Scientist: The target is an AsnC/Lrp ligand binding domain-containing transcription regulator from Rhodobacterales: MSTCVFIQIRCKPGTTYKVAEEIALREIHSELYSTSGEYDLLMKLYIPGDEDVGKYINDHLLVIENIERSLTTMTFKVF

The starting antibody Fv, numbered sequentially along its heavy (HC) and light (LC) chains, is: VH: QVQLVQSGAEVKKPGASVKVSCKAFGYTFTEHHLHWVRQAPGQGLEWVGWILPDTGLTNYAQKFQGRVTMTRDTSISTAYMELSRLRSDDTAVYYCARVSKYDYGLDIWGQGTMVTVSS VL: DIQMTQSPSSVSASVGDRVTIACRASESVSRDLNWYQQRPGKAPQLLIYAASNLASGVPSRFSGSGSGTDFTLTINSLQPEDFATYYCQQRFGRPRTFGGGTKLEIK

Backbone model:
Amino acid sequence: MSTCVFIQIRCKPGTTYKVAEEIALREIHSELYSTSGEYDLLMKLYIPGDEDVGKYINDHLLVIENIERSLTTMTFKVF
Amino acid sequence: QVQLVQSGAEVKKPGASVKVSCKAFGYTFTEHHLHWVRQAPGQGLEWVGWILPDTGLTNYAQKFQGRVTMTRDTSISTAYMELSRLRSDDTAVYYCARVSKYDYGLDIWGQGTMVTVSS
Amino acid sequence: DIQMTQSPSSVSASVGDRVTIACRASESVSRDLNWYQQRPGKAPQLLIYAASNLASGVPSRFSGSGSGTDFTLTINSLQPEDFATYYCQQRFGRPRTFGGGTKLEIK
């Protein structure tokens, strides 16, 4: 059973679409949006239930060039 | 029901092109990557590439680069795979398959399209 | 390309047997390894995702394990419907690649 997670991603200036393309090429997102404010992308993804969430994010997302920081929001219930 | 329905069997001569269609039913076509996988008679599965229907972004196996083109028409929820300069070793069943948003596996497969390349 | 090698290429077994199928990657694919079942004349179906997670509707007699380069699929207490060809696929690298398949036949 997979856990729904939201990740806000801040990209190096001028690289947001390059980061978004790489996320798509790796097929790691369920949904991906460009956003205004402190962060440049909002990603929804599902992480396999037997995975360490921090390790999963490090291995699949944070290896992508031009990501400056990220903020992970765990979810608990869907209404 | 969620399903992928592919176009019918094709017989082609070497050097020709073939275009296989894959129509999606029962889900939002633009929300899922769509893969193409082929299987020669009596052989294993071979990945050809994928398309993201929302943007048209594609990724092809190097073996097919320059000969394959994957496209889509979002207004009719249909993906296409075109393979050019056909040769006899392109004879195979060609499948389209959807990527799950939850486990990222290929969870829904089309019925397959047999493409036969013969003189 | 990441080469996926399956063994054995075929196996004969009886209903009720325990069977283990191996898949080896030419370089680490982390846990990004899926298993597919293909019954004769049918499209493949997802069996296991992320090395060890059962896809929806898959019986608990199936299990997967492994990480990095070495993976196994285990079928406990084979049923008649389990006689099929099994493929591993990595989704870590580009292009995606399948193993050569393991045909499971009734003895």

Colleague: All structures and binding outcomes here are computed predictions, with no measurements behind them.

Scientist: Does LC D32S+R94S improve binding, or is it a liability?

Colleague: It's a severe predicted liability. Originally, LC D32 hydrogen-bonds to target H60, while LC R94 forms a salt bridge with target E22 and rests against L25. The variant cannot be placed reliably, so its contacts are unknown. Short, neutral serines may sacrifice needed reach or charge.

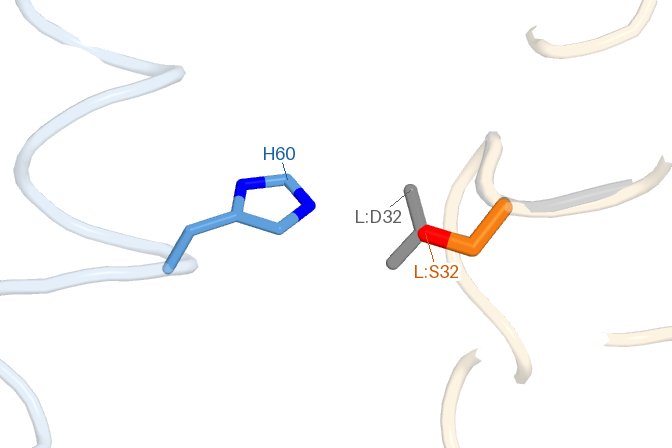
LC D32S is overlaid on the earlier pose near target H60, with the old side chain gray, the new orange and the target blue. Here and below, any dashes link polar atoms that lie close in one sampled model; the text counts only contacts that most of the models share.

Scientist: In what direction, if any, would LC D32E+Y49F move binding?

Colleague: Predicted binding stays put. LC E32 keeps the bond to target H60, though it approaches the similarly charged E51. LC F49 lies against target P48 as tyrosine does, suggesting the hydroxyl is dispensable.

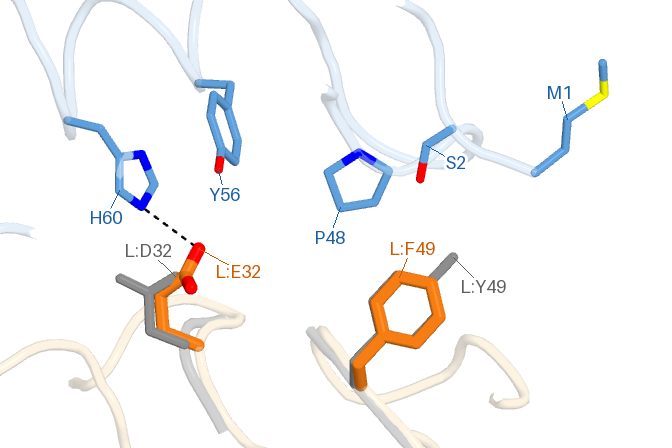
LC D32E+Y49F appears with target P48, Y56 and H60.

Scientist: So if I introduce HC Y104W + LC S30G, does binding go down?

Colleague: No, it's expected to hold steady. In CDR-H3, tryptophan preserves contact with target I28 and H29 and the hydrogen bond to Y46's backbone, while shifting its packing from Y46 to P48. LC S30 only grazes target D59, so glycine has little to lose.

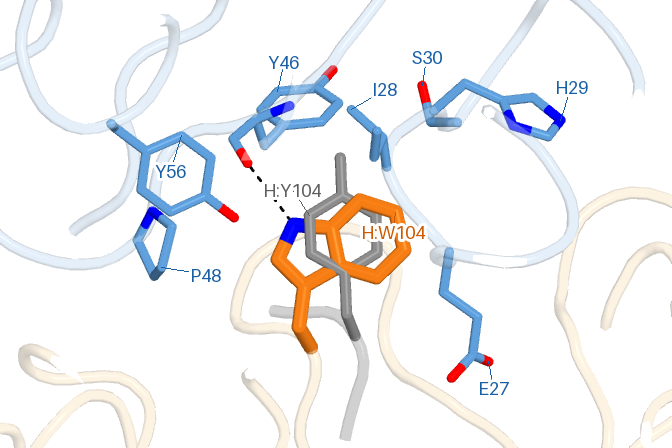
HC Y104W is shown among target I28, H29, Y46 and P48.

Scientist: Would HC Y102N disrupt binding?

Colleague: No, modelled binding looks undisturbed. Both residues lean on target Y46 and hydrogen-bond to target S2 through their own backbone, which may explain the tolerance.

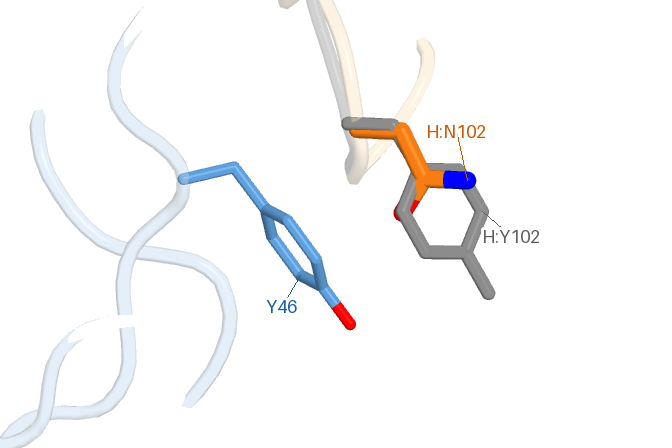
HC Y102N sits beside target Y46.

Scientist: How would you describe the impact of LC D32S+R94K?

Colleague: Negligible, the predictions suggest. LC S32 still bonds to target H60, and LC K94 retains the target E22 salt bridge and L25 contact. LC S30 and F92 also pick up target D59 and H60, respectively. Since D32S is tolerated here, the earlier collapse probably depends on losing the long, positive side chain at LC 94.

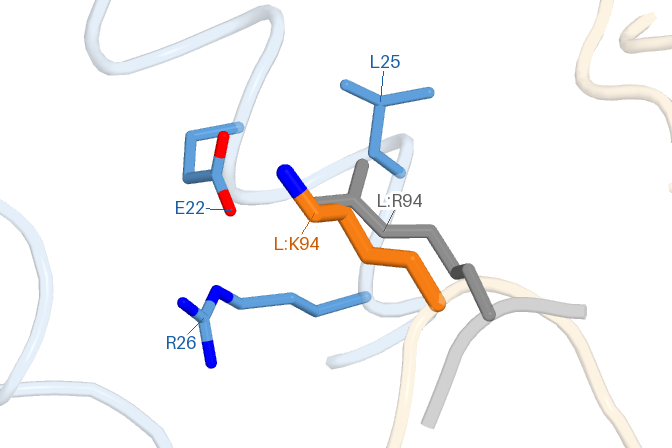
LC R94K appears with target E22, L25 and R26.

Scientist: Would LC R31K bind any differently from the running best?

Colleague: Essentially no differently, by prediction. Lysine still touches target E51 but loses arginine's salt bridges to D50 and E51, so those seem to contribute little.

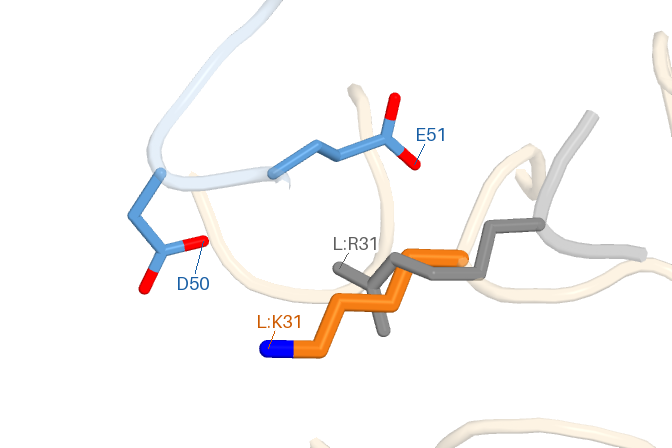
LC R31K is drawn beside target D50 and E51.

Scientist: Does HC K101N+Y104E improve binding, or is it a liability?

Colleague: It's a major predicted liability, and the starting design remains the running best. There, HC K101 touches target S30, while HC Y104 nestles against target I28, H29 and Y46. The variant has no dependable pose. Exchanging that ring for a charge near an acidic surface is a plausible cause, though neither replacement is isolated.

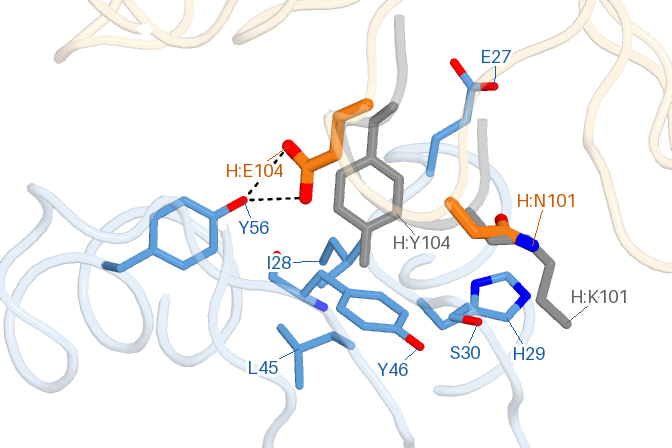
HC K101N+Y104E is shown with target I28, H29, S30 and Y46.

Scientist: Which way, if any, would HC H33Y+Y102E move binding?

Colleague: Upward in the predictions, so both enter the running best. In CDR-H1, Y33 keeps histidine's bond to the target A24 backbone and its E27 contact, and also reaches H29. HC E102 retains the target S2 and Y46 contacts, while HC Y104 loses its packing against target I28. The larger ring at HC 33 may help, but the gain belongs to the pair.

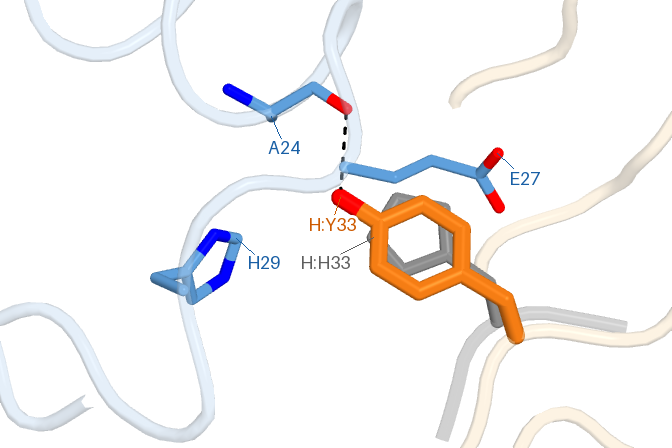
HC H33Y appears with target A24, E27 and H29.

Scientist: If I now introduce HC Y33R + LC R96H, does binding go down?

Colleague: Yes, computed binding drops sharply. HC R33 gains a salt bridge to target E27 but loses contact with H29. LC H96 hydrogen-bonds to target E27, giving up arginine's salt bridge there and its bond to the R26 backbone. Apparently the new charge pair cannot make up for these combined losses.

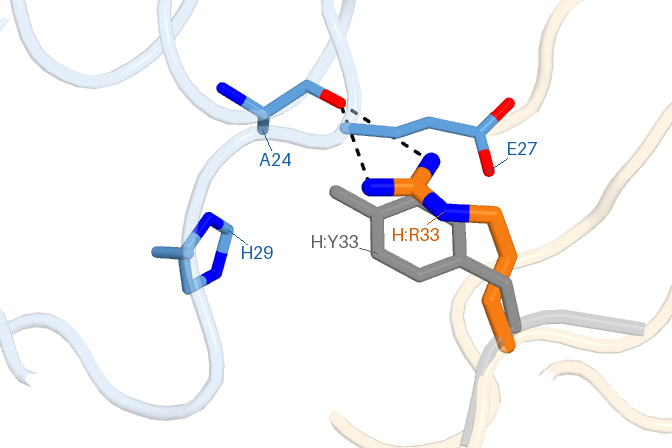
HC Y33R is drawn with target A24, E27 and H29.

Scientist: Would HC Y104M + LC A50I disrupt binding?

Colleague: Yes, predicted binding is badly disrupted. In the running best, HC Y104 bonds to the backbones of target I28 and Y46; methionine merely brushes E27 and H29. LC I50 touches target P48 as alanine does. Losing the hydrogen-bonding ring seems the likelier cause, although isoleucine's bulk could contribute.

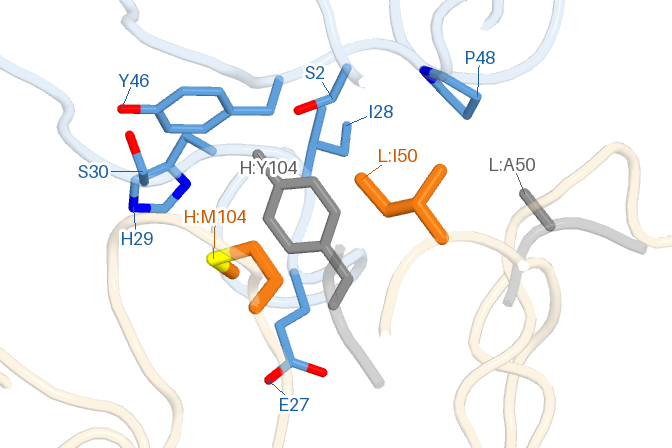
HC Y104M + LC A50I appears with target E27, I28, H29, Y46 and P48.

Scientist: What impact would HC K101T + LC S52R have?

Colleague: Most likely a negligible one, as modelled. HC T101 exchanges packing against target S30 for a hydrogen bond from its own backbone. LC R52 loses serine's bond to target D50 and hardly reaches it. These effects may be small or may cancel.

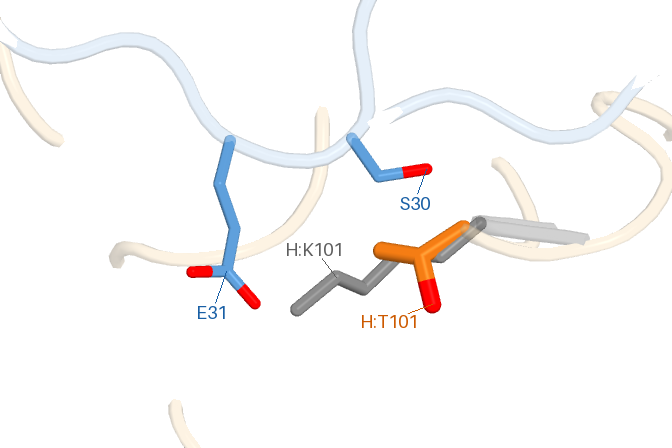
HC K101T is shown near target S30 and E31.

Scientist: Would HC V99R bind any differently from the running best?

Colleague: Yes, it's predicted to bind more strongly, and it is carried forward. Valine in CDR-H3 scarcely reaches target E27, whereas arginine hydrogen-bonds to the backbones of E27 and H29. Its length probably brings donors within range of those carbonyls. The HC K101 backbone also gains a bond to target S30.

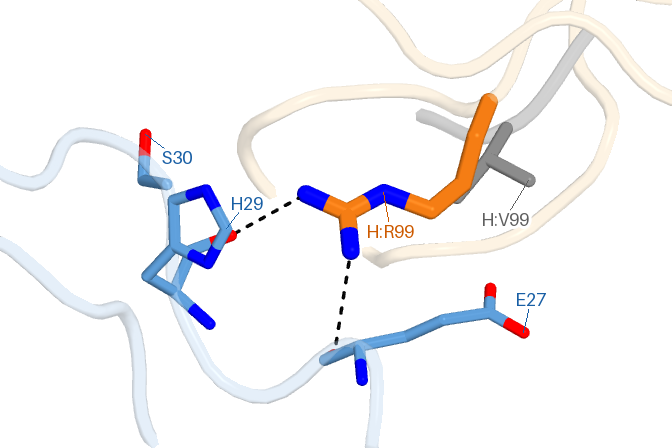
HC V99R appears with target E27, H29 and S30.

Scientist: Is HC Y33F+Y104H an improvement or a liability?

Colleague: Neither; the prediction is neutral, so both tyrosines stay. HC F33 loses the bond to target A24 but still covers A24, E27 and H29. HC H104 keeps the bond to target Y46's backbone while losing the one to I28. Tyrosine, tryptophan and histidine all offer a ring and a hydrogen-bond donor, which may be what HC 104 needs.

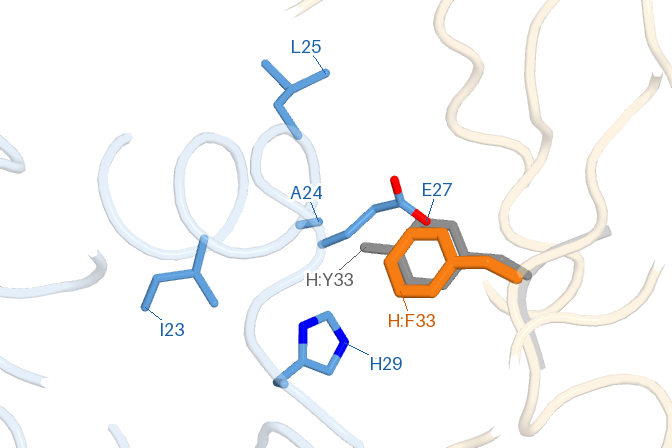
HC Y33F is shown among target A24, L25, E27 and H29.

Scientist: In what direction, if any, would LC S30L move binding?

Colleague: Upward, as computed, and it joins the running best. This CDR-L1 serine has no consistent target contact, whereas leucine rests against target D59, and LC D32 gains packing against H60. A closer fit along this helix seems to outweigh HC Y104 losing its bond to target I28.

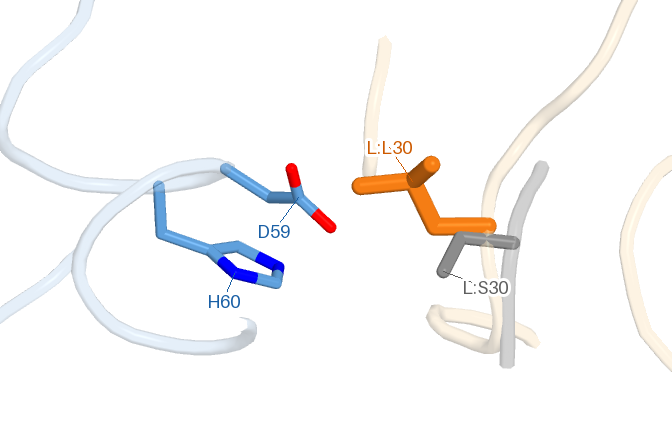
LC S30L sits beside target D59 and H60.

Scientist: So if I introduce HC D54I+K101N, does binding go down?

Colleague: No, it's predicted to go up, and both are kept. HC N101 gives up lysine's salt bridge to target E31, keeps its backbone bond to target S30 and settles against that serine, which HC Y104 now bonds to as well. Neither residue at HC 54 makes a lasting contact, so contacts don't explain any contribution there. Since K101N is accommodated here, Y104E looks more suspect in their earlier pairing.

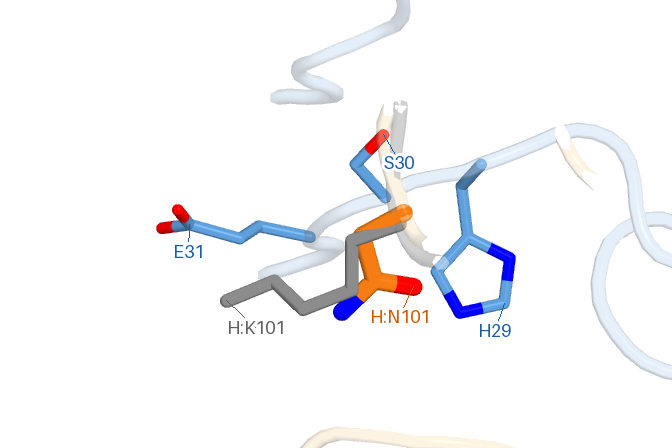
HC K101N appears with target H29, S30 and E31.

Scientist: Would HC E31S + LC L30H disrupt binding?

Colleague: No, predicted binding looks undisturbed, and neither is adopted. HC 31 only skims target S30 either way. LC L30, now lying against target H60, gives way to a histidine that touches and hydrogen-bonds to D59, apparently an even trade.

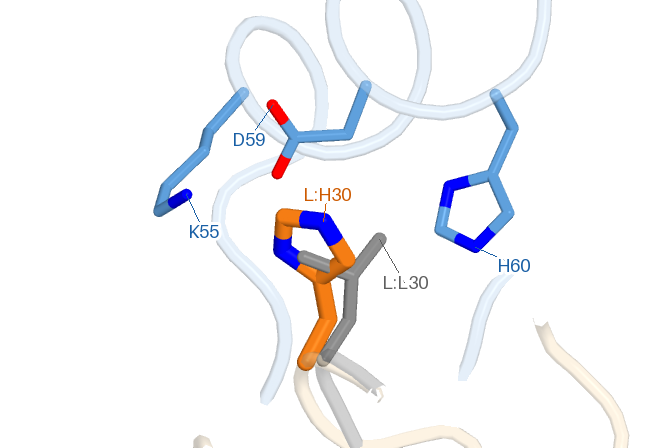
LC L30H is drawn with target K55, D59 and H60.

Scientist: Which design is best overall?

Colleague: The one carrying HC H33Y+D54I+V99R+K101N+Y102E and LC S30L. It has a confidently modelled interface and is predicted to bind far better than the start. Its sequence is: VH: QVQLVQSGAEVKKPGASVKVSCKAFGYTFTEHYLHWVRQAPGQGLEWVGWILPITGLTNYAQKFQGRVTMTRDTSISTAYMELSRLRSDDTAVYYCARRSNEDYGLDIWGQGTMVTVSS VL: DIQMTQSPSSVSASVGDRVTIACRASESVLRDLNWYQQRPGKAPQLLIYAASNLASGVPSRFSGSGSGTDFTLTINSLQPEDFATYYCQQRFGRPRTFGGGTKLEIK

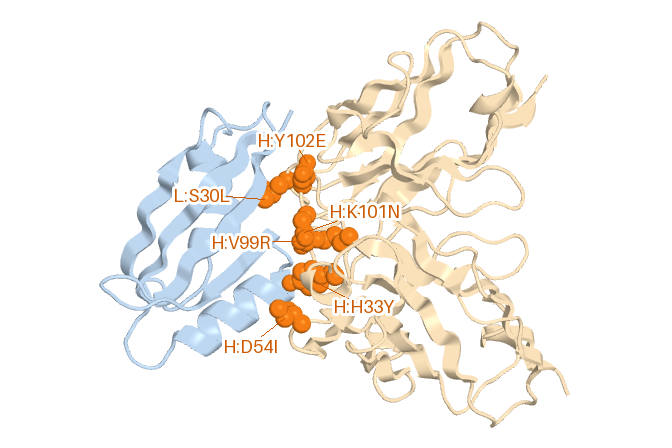
The whole final complex shows the target pale blue, the binder pale orange and side chains that differ from the start as orange spheres.

Scientist: What does this target want from a binder?

Colleague: The predictions favor aromatic packing and hydrogen-bond donors along target A24 to S30, with many bonds going to the backbone. Target E27 is central: HC H35, HC W50 and LC R96 engage its side chain, while HC R99 and LC R91 reach its backbone. HC W50 and L57 also cover target A24 and L25.

They favor a ring at HC 33, a hydrogen-bonding ring at HC 104 near target Y46, and arginine or lysine at LC 94 opposite target E22. The individually supported gains are arginine at HC 99 and leucine at LC 30, both extending side chains that otherwise make little contact. HC 101, HC 102 and LC 32 appear more permissive.

They argue against serine at LC 94, glutamate or methionine at HC 104, and giving up LC R96 together with the HC 33 ring, although each warning comes from paired replacements. Salt bridges to target E31, D50 and E51 look expendable, so the predictions put the rings and the contacts around target E22 and E27 first.